The target was a bacterial SMP-30/Gluconolactonase/LRE-like region domain-containing protein.

Target sequence: MDRYEGKRLNRPNDVVCKSDGSLWFTDPGLRVPLAERELPYAGVYRIAADGVVTLMADCEYPNGLAFSPDERTLYVANTRWTAYIHAFELDAAGKVLRRRIFADMSSDEPDGVPDGMKVDVEGRVYCTGPGGTWVFAADGRRLGIIRTPEIPANLAFGGPDLKTLFFTARTSIYTLRVTTPGQPHPWYRVRKG

Starting nanobody, numbered sequentially along the chain: QVQLQESGGGLVQPGGSLRLSCSASGSISMIYSMGWYRQALGKQRELVANINYRGIPDYIDSVKGRFTISRDNAKNMVYLQMNSLKPEDTAVYFCNALVILDLKTGEYDYYWGQGTQVTVSS

Computed backbone of the complex, before any changes:
Amino acid sequence: MDRYEGKRLNRPNDVVCKSDGSLWFTDPGLRVPLAERELPYAGVYRIAADGVVTLMADCEYPNGLAFSPDERTLYVANTRWTAYIHAFELDAAGKVLRRRIFADMSSDEPDGVPDGMKVDVEGRVYCTGPGGTWVFAADGRRLGIIRTPEIPANLAFGGPDLKTLFFTARTSIYTLRVTTPGQPHPWYRVRKG
Amino acid sequence: QVQLQESGGGLVQPGGSLRLSCSASGSISMIYSMGWYRQALGKQRELVANINYRGIPDYIDSVKGRFTISRDNAKNMVYLQMNSLKPEDTAVYFCNALVILDLKTGEYDYYWGQGTQVTVSS
């Protein structure tokens, strides 16, 4: 579902929905020729329910993004020129209060860059990257790397219990059963805070 | 507060060389990465070269083989050696840094220099 119809974007890499109905997306800028760029900066953007677009934070090369379970932190993968994950701490209105390096993803692995990202209900951060999909605890400690035959570009939690990880790679989709479910899409959680 | 100061710009003929320098000073816990952006007249600012805290460089394709970025962590300096300069390299060059402000939390911000003009003209 594309909620941005009628508004030209540079070539958004990823998008997430927040529980307040706003949409948050990354636009790296570098994938769209300069003559076609309509937004001034690579960064994280927010579309309010009324359609107003705001730049929330500038980034080097933002890609995958995902909220923490309480939506007080937004994680954003930086694909290049430096491999890391941002953590943006947000107030209740979504204003960025501060920004920090959540995790360094530098590696000697020949293939893979920080790209797709998801967060489970316990706050673990899953980010595709060098050599596979990196898994971090909420405090930024790396728990391990899930290796698949191909390096995936993105992933999703799915299945009826949200305990199946789907990894989307160039030629294949790989799956893995996990013990902690992913977060349900906010659209189906009729919530007010 | 962190301040970045560029130097080394100037006027040079096609095929010539220049070396840009950028120093970082102020309340710095760690410089996570440093780089150079450029902005030609009438164009948007673009990243040219970047080097992370481990010394790993990256470049846009149009400058690969001609430009070399390096850093001196002890002095909080980054350098851009620009060889085989072309008229299309004419721009204001800006130093940029991602600076860790608090190592315990990982809090950071981006900082920019004032820019230094590079003009490549016969």
């Amino acid at each position: 579902m594309d909620r941005y119809e009628g508004k030209r974007l540079n070539r958004p890499n990823d998008v997430v929905c927040k529980s307040d109905g706003s949409l948050w997306f990354t636009d790296p800028g570098l994938r769209v020729p300069l003559a076609e760029r309509e937004l001034p900066y690579a960064g994280v953007y927010r579309i309010a329910a009324d359609g107003v677009v705001t730049l929330m934070a500038d980034c080097e090369y933002p890609n995958g993004l995902a909220f923490s379970p309480d939506e007080r932190t937004l994680y954003v993968a930086n694909t290049r020129w430096t491999a890391y994950i941002h953590a943006f701490e947000l107030d209740a209105a979504g204003k960025v209060l501060r920004r920090r390096i959540f995790a360094d993803m530098s590696s000697d692995e020949p293939d893979g860059v920080p790209d797709g990202m998801k967060v489970d209900v316990e706050g673990r951060v899953y980010c595709t990257g060098p050599g596979g999909t990196w898994v971090f605890a909420a405090d930024g400690r790396r728990l391990g790397i899930i290796r698949t035959p191909e390096i995936p570009a993105n992933l999703a939690f799915g299945g009826p219990d949200l305990k199946t990880l789907f990894f989307t790679a160039r030629t294949s989709i790989y799956t893995l059963r996990v013990t902690t479910p992913g977060q349900p899409h906010p659209w189906y959680r009729v919530r007010k805070g | 507060q962190v301040q970045l100061q560029e130097s080394g710009g100037g006027l040079v003929q096609p095929g010539g060389s220049l070396r840009l320098s950028c120093s970082a000073s102020g309340s710095i816990s760690m410089i996570y990465s440093m780089g150079w952006y450029r902005q030609a007249l009438g164009k948007q600012r673009e990243l040219v070269a970047n080097i992370n805290y481990r010394g790993i460089p990256d470049y846009i394709d149009s400058v690969k083989g001609r430009f070399t970025i390096s850093r001196d962590n002890a002095k909080n300096m980054v350098y851009l050696q620009m060889n085989s300069l072309k008229p299309e390299d004419t721009a204001v060059y800006f130093c940029n840094a991602l600076v860790i402000l608090d190592l315990k939390t990982g809090e950071y911000d981006y900082y920019w220099g004032q820019g230094t003009q590079v003009t490549v003209s016969s």

Every structure and binding outcome here was predicted by computation, and none was measured in an assay.

The first step mutated the binder's tyrosine 108 to lysine. This CDR3 tyrosine had packed against target Arg99, Arg100 and Ile101, hydrogen-bonded to His86 and Arg99, and paired its backbone with that of Arg99. The mutation amounted to a large downgrade in predicted binding, and the starting design remained the incumbent. No reliable pose emerged. Losing the ring while placing a positive charge beside the target's arginines probably cost too much.

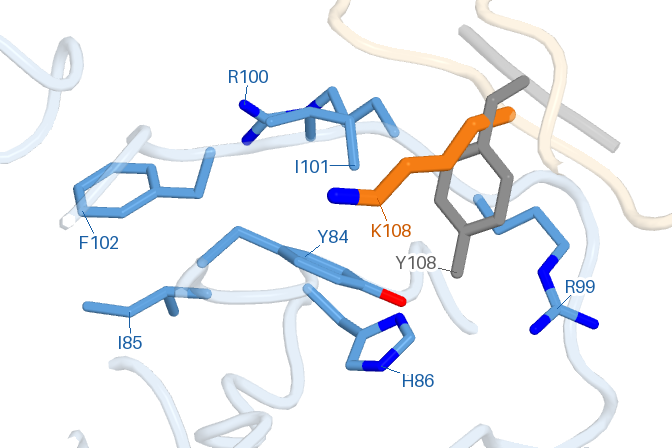
Tyrosine 108 to lysine, laid onto the earlier pose near target His86, Arg99, Arg100 and Ile101, with the old side chain gray, the new one orange and target residues blue. These views use one predicted model apiece and draw its polar contacts as dashes; the text counts only contacts that most of the models share.

Next, glutamate 107, which had rested against target Arg98, was changed to proline. This was expected to lower affinity sharply and was dropped. Proline only grazed target Arg99, and despite small gains elsewhere, binder Gly106 lost its backbone hydrogen bond to target Ile101. Proline's constrained backbone may have disturbed the pairing of CDR3 with this strand.

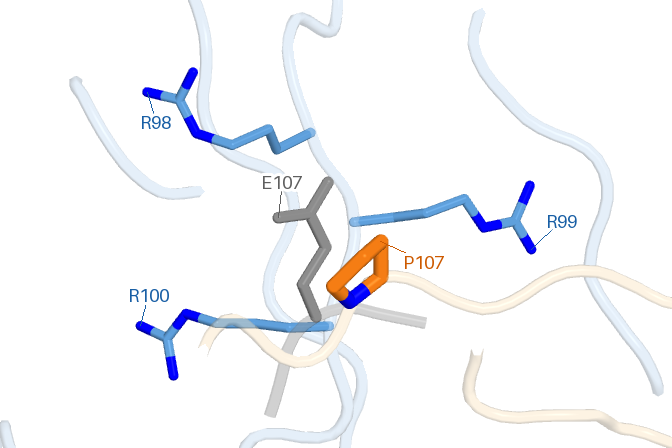
Glutamate 107 to proline, with target Arg98, Arg99 and Arg100.

In CDR1, tyrosine 32 became tryptophan. The tyrosine had packed on target Thr82 and Tyr84 and hydrogen-bonded to Asp104. According to the model, the mutation likely had little effect on binding, so the incumbent stayed. Tryptophan lay against target Tyr84, Ile101 and Asp104 and bonded to Thr82, while binder Asn50 lost its own bond to that threonine. The larger ring apparently traded contacts evenly.

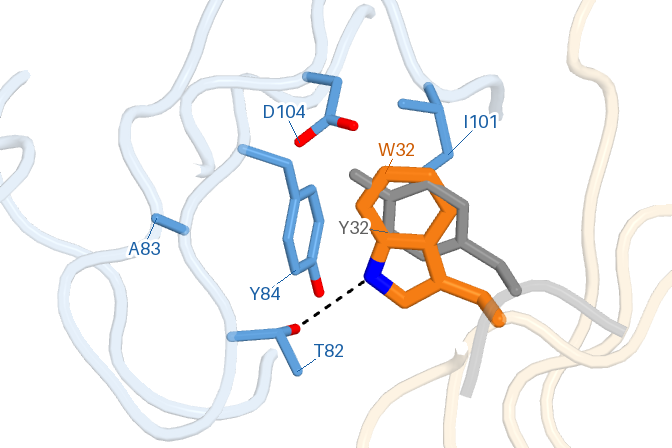
Tyrosine 32 to tryptophan, with target Thr82, Tyr84, Ile101 and Asp104.

The following step took tyrosine 59 to serine, at a CDR2 position that had only brushed target Arg80 and Trp81. The variant was expected to bind about as well as the incumbent and was not kept. Serine still skimmed Trp81, suggesting that the ring had contributed little.

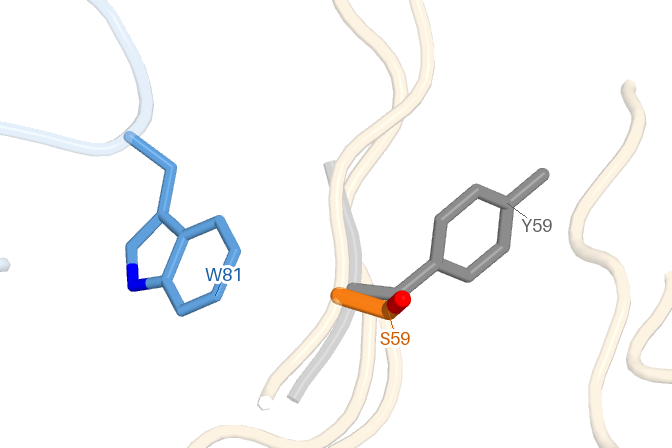
Tyrosine 59 to serine, with target Trp81.

Tyrosine 108, lying along target Arg99 to Ile101 and bonded to His86, was then changed to glutamate. This came out as a downgrade in predicted binding, and the tyrosine stayed. Glutamate preserved the backbone pairing, the packing and the His86 bond, and made a salt bridge with target Arg99. Some contacts appeared elsewhere, but binder Leu98 lost target Ile101, and binder Tyr110 lost target Tyr84 and Arg99. A negative charge seemed to suit these arginines better than a positive one, without replacing the ring.

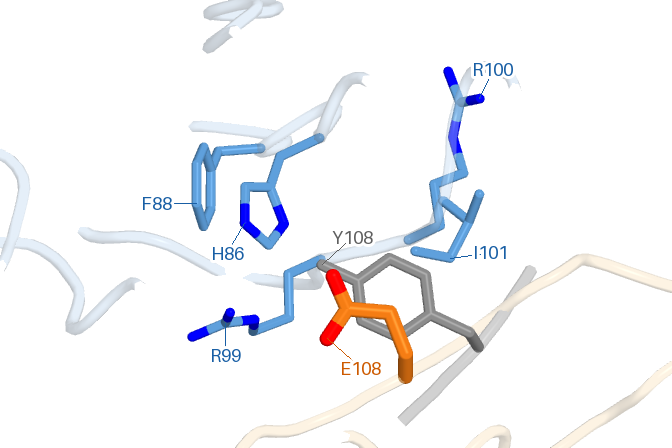
Tyrosine 108 to glutamate, with target His86, Phe88, Arg99, Arg100 and Ile101.

Another step mutated tyrosine 108 to glycine, removing the side chain that had met target His86 and the Arg99 strand. Affinity was expected to fall steeply, and the variant was discarded. It could not be placed on the target with confidence. With lysine, glutamate and glycine all behind tyrosine, the ring looked like an anchor for CDR3.

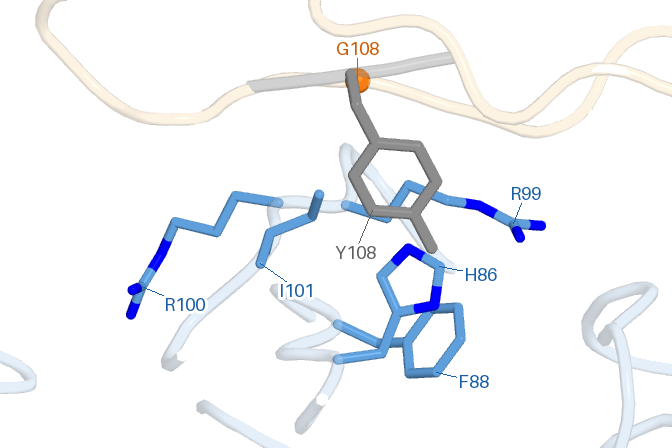
Tyrosine 108 to glycine, with target His86, Phe88, Arg99, Arg100 and Ile101.

Leucine 98 to tyrosine was combined with glutamate 107 to glutamine. The leucine had packed on target Tyr84 and Ile101, and the glutamate on Arg98. In the model, the pair likely diminished binding greatly, and neither was retained. There was no dependable pose to inspect. Tyrosine may have crowded the hydrophobic contact, or the lost charge near target Arg98 may have mattered, but the step could not separate these.

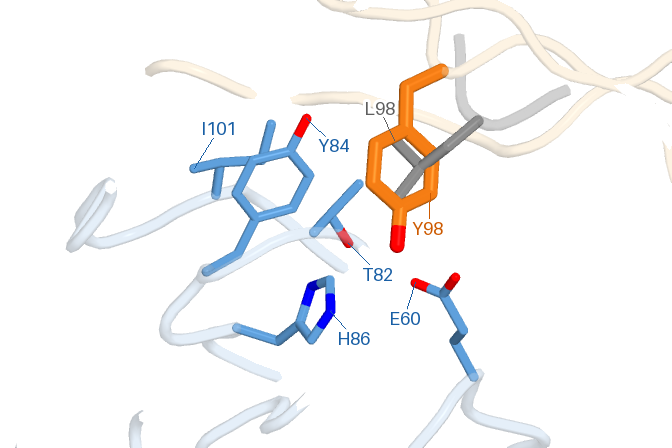
Leucine 98 to tyrosine, with target Glu60, Thr82, Tyr84, His86 and Ile101.

Glycine 106, whose backbone hydrogen-bonded to that of target Ile101, was next changed to alanine. The variant was expected to roughly equal the incumbent, which stayed in place. Alanine kept the bond and added packing on Ile101. There seemed to be room for a methyl group, though little to gain from it.

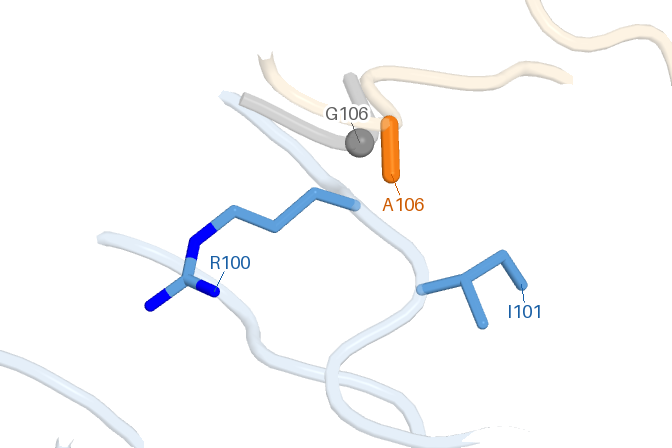
Glycine 106 to alanine, with target Arg100 and Ile101.

In CDR2, tyrosine 53 became asparagine. The tyrosine had both packed against and hydrogen-bonded to target Asp104. The mutation was an upgrade to predicted binding, and this variant became the incumbent. Asparagine made no lasting target contact, but binder Gln44 now touched target Tyr41, and binder Asn50 bonded to the backbone of target Trp81. Removing the ring may have let the nanobody settle differently; the contacts at position 53 did not explain the gain.

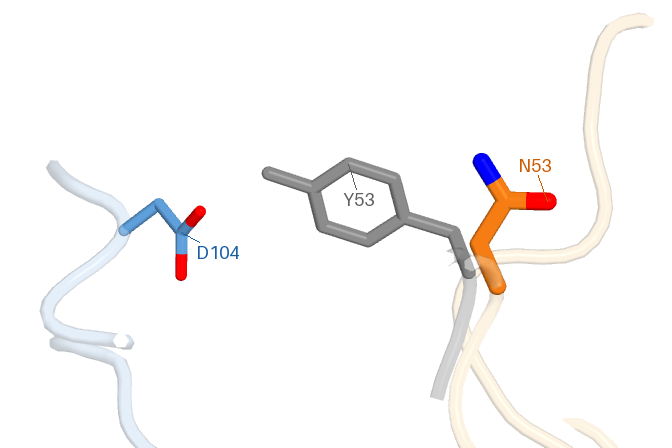
Tyrosine 53 to asparagine, with target Asp104.

On that background, threonine 105 to alanine was paired with glycine 106 to alanine. The threonine had lightly touched target Arg100 and Ile101, and the glycine had made its backbone bond to Ile101. Together they were expected to lower affinity and were dropped. Ala106 kept the bond and packed on Ile101, while Ala105 only grazed Arg100. Farther away, the binder lost its Gln44 contact with target Tyr41 and its hydrogen bonds from Asn50 to the backbone of target Trp81 and from Tyr59 to target Arg80. Since Ala106 alone had been tolerated earlier, the threonine was the likelier suspect, though it was never changed alone.

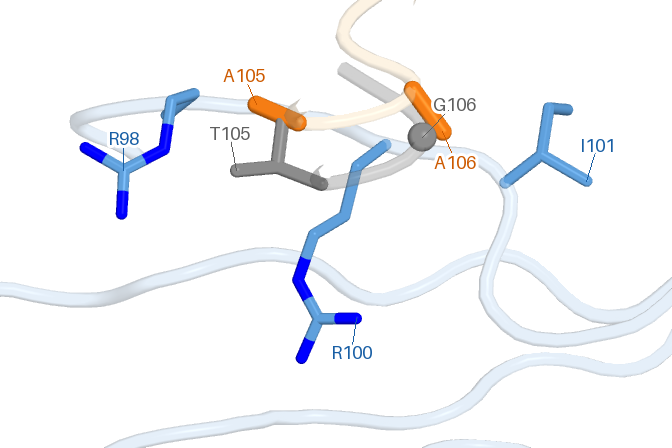
Threonine 105 to alanine and glycine 106 to alanine, with target Arg98, Arg100 and Ile101.

Glycine 106, still paired with the backbone of target Ile101, was then mutated to asparagine. By the model's account, this likely left binding about the same, and glycine was retained. Asparagine preserved the pairing, packed on Ile101 and added a hydrogen bond to its backbone, while binder Gln44 lost target Tyr41. As with alanine, the main chain appeared to matter more than the side chain.

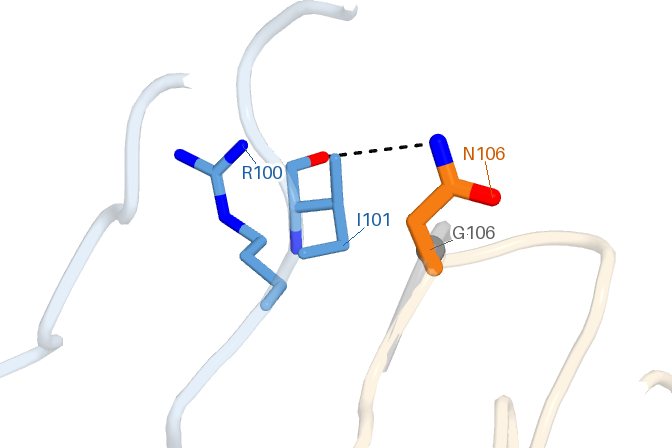
Glycine 106 to asparagine, with target Arg100 and Ile101.

The next step joined asparagine 53 to arginine with tyrosine 110 to lysine. The asparagine had lacked a steady partner, while the CDR3 tyrosine had packed on target Asp58, Cys59, Glu60 and Arg99 and bonded to Tyr84. The variant was expected to surpass the incumbent, and both mutations were carried forward. Arg53 formed a salt bridge with target Asp104. Lys110 bridged to target Asp58 and Glu60 and bonded to the backbone of that aspartate, although binder Tyr108 lost a hydrogen bond to target Arg99. Matching positive charges to acidic patches probably helped, but neither mutation could be credited alone.

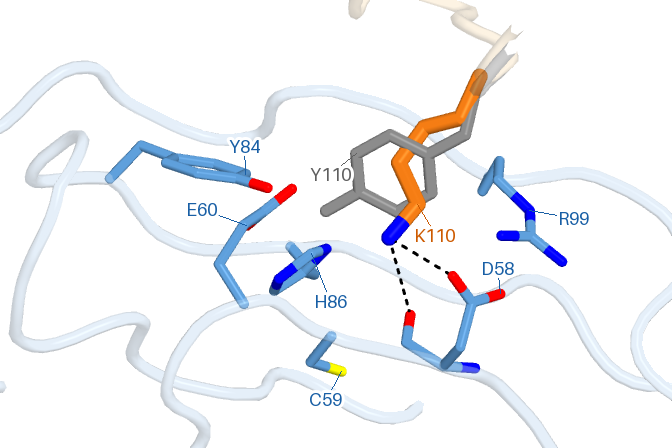
Tyrosine 110 to lysine, with target Asp58, Cys59, Glu60, Tyr84, His86 and Arg99.

Aspartate 109, in slight contact with target Arg99, was changed to glutamate. This was a neutral mutation for predicted binding and was not adopted. Glutamate touched Arg99 just as lightly, so extra reach with the same charge apparently offered nothing.

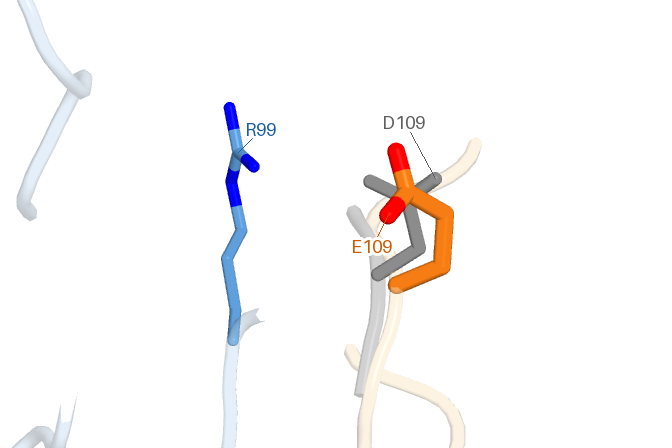
Aspartate 109 to glutamate, with target Arg99.

Tyrosine 59, which in this incumbent hydrogen-bonded through its backbone to target Arg80, became proline. The mutation was expected to reduce affinity and was rejected. The Arg80 bond survived, but binder Asn50 lost its bond to the backbone of target Trp81. Because serine had been tolerated earlier, proline's backbone constraint seemed a likelier cause than the missing ring.

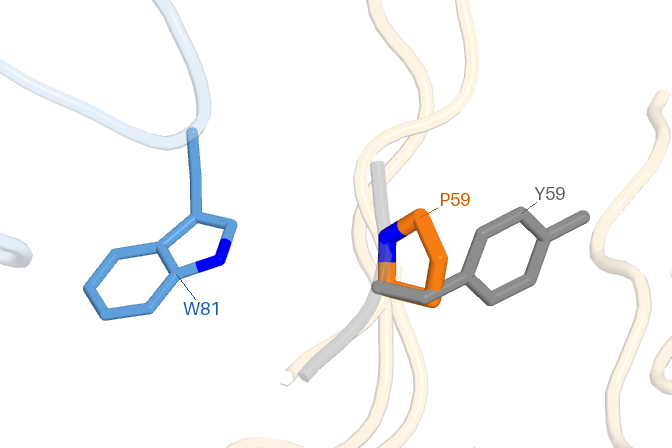
Tyrosine 59 to proline, with target Trp81.

Leucine 98 to valine was then tried with lysine 110 to glutamine. The leucine had packed on target Tyr84 and Ile101, and the lysine had been paired with target Asp58 and Glu60. The model indicated that binding was likely much diminished, so the incumbent stood. Valine lost both hydrophobic partners and merely brushed Glu60, while glutamine kept the bond to the backbone of target Asp58 but lost the salt bridges. Either loss, or both, could have caused the fall.

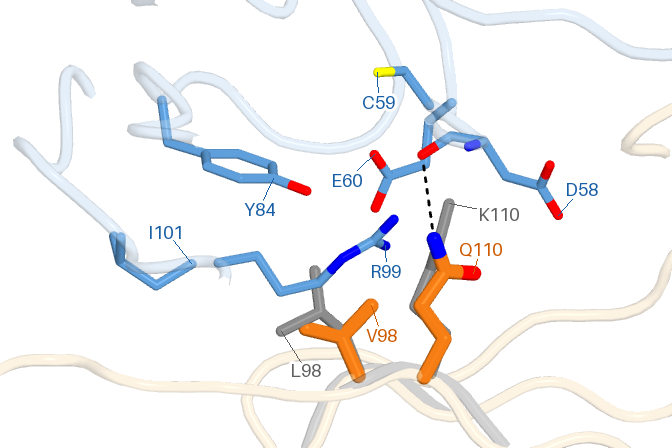
Leucine 98 to valine and lysine 110 to glutamine, with target Asp58, Glu60, Tyr84 and Ile101.

In CDR1, serine 33, which had scarcely reached target Thr82, was mutated to histidine. The variant was expected to outdo the incumbent in binding and replaced it. Histidine hydrogen-bonded to target Glu60 and Thr82 and packed against both, as well as Tyr84. Its polar ring probably filled space that serine had left empty while satisfying the surrounding polar groups.

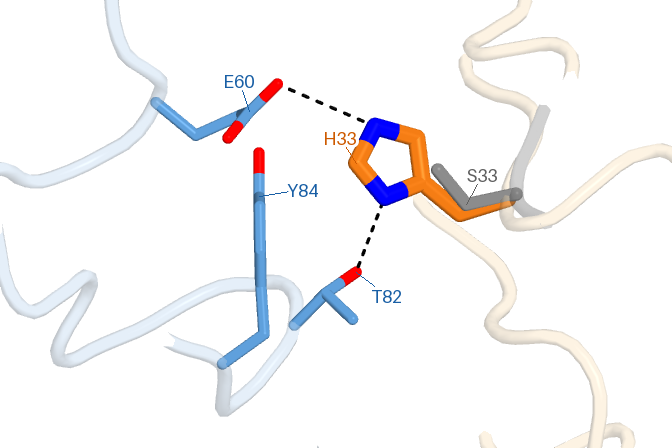
Serine 33 to histidine, with target Glu60, Thr82 and Tyr84.

That variant was the best overall, carrying His33, Arg53 and Lys110. It had a confidently modelled interface and was predicted to bind far better than the starting nanobody.

Final sequence: QVQLQESGGGLVQPGGSLRLSCSASGSISMIYHMGWYRQALGKQRELVANINRRGIPDYIDSVKGRFTISRDNAKNMVYLQMNSLKPEDTAVYFCNALVILDLKTGEYDKYWGQGTQVTVSS

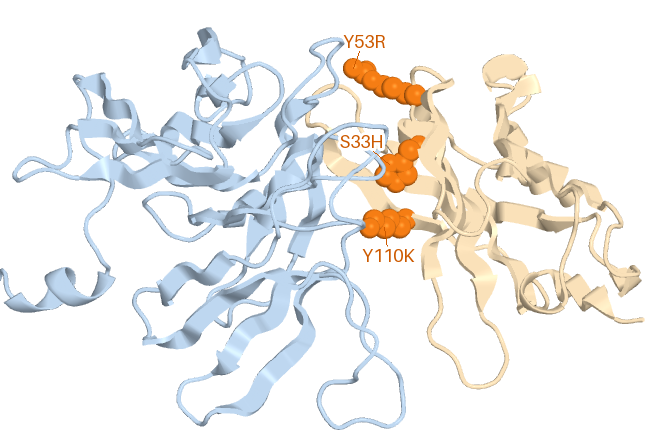
The whole final complex, with the target pale blue, the binder pale orange and the side chains that differ from the start as orange spheres.

For this target, the predictions favored a CDR3 paired backbone to backbone with target Arg99 and Ile101 through binder positions 108 and 106, with tyrosine at 108 as the anchor. Target Tyr84 and Ile101 were covered by binder Leu98 and an aromatic residue at 32, while target Trp81 was surrounded by binder Leu47, Asn50, Asp58 and Ile60, none of which was varied. Around this core, the predictions favored a polar ring at binder position 33, reaching target Glu60 and Thr82, and positive side chains at 53 and 110, tested as a pair, facing target Asp104 and target Asp58 and Glu60 respectively.

The modest substitutions tried singly at binder positions 106 and 109 made little predicted difference. The predictions argued against replacing binder Tyr108, especially with lysine or glycine, and against proline at 59 or 107. They also discouraged resizing binder Leu98, although each such mutation came with the loss of a charge elsewhere.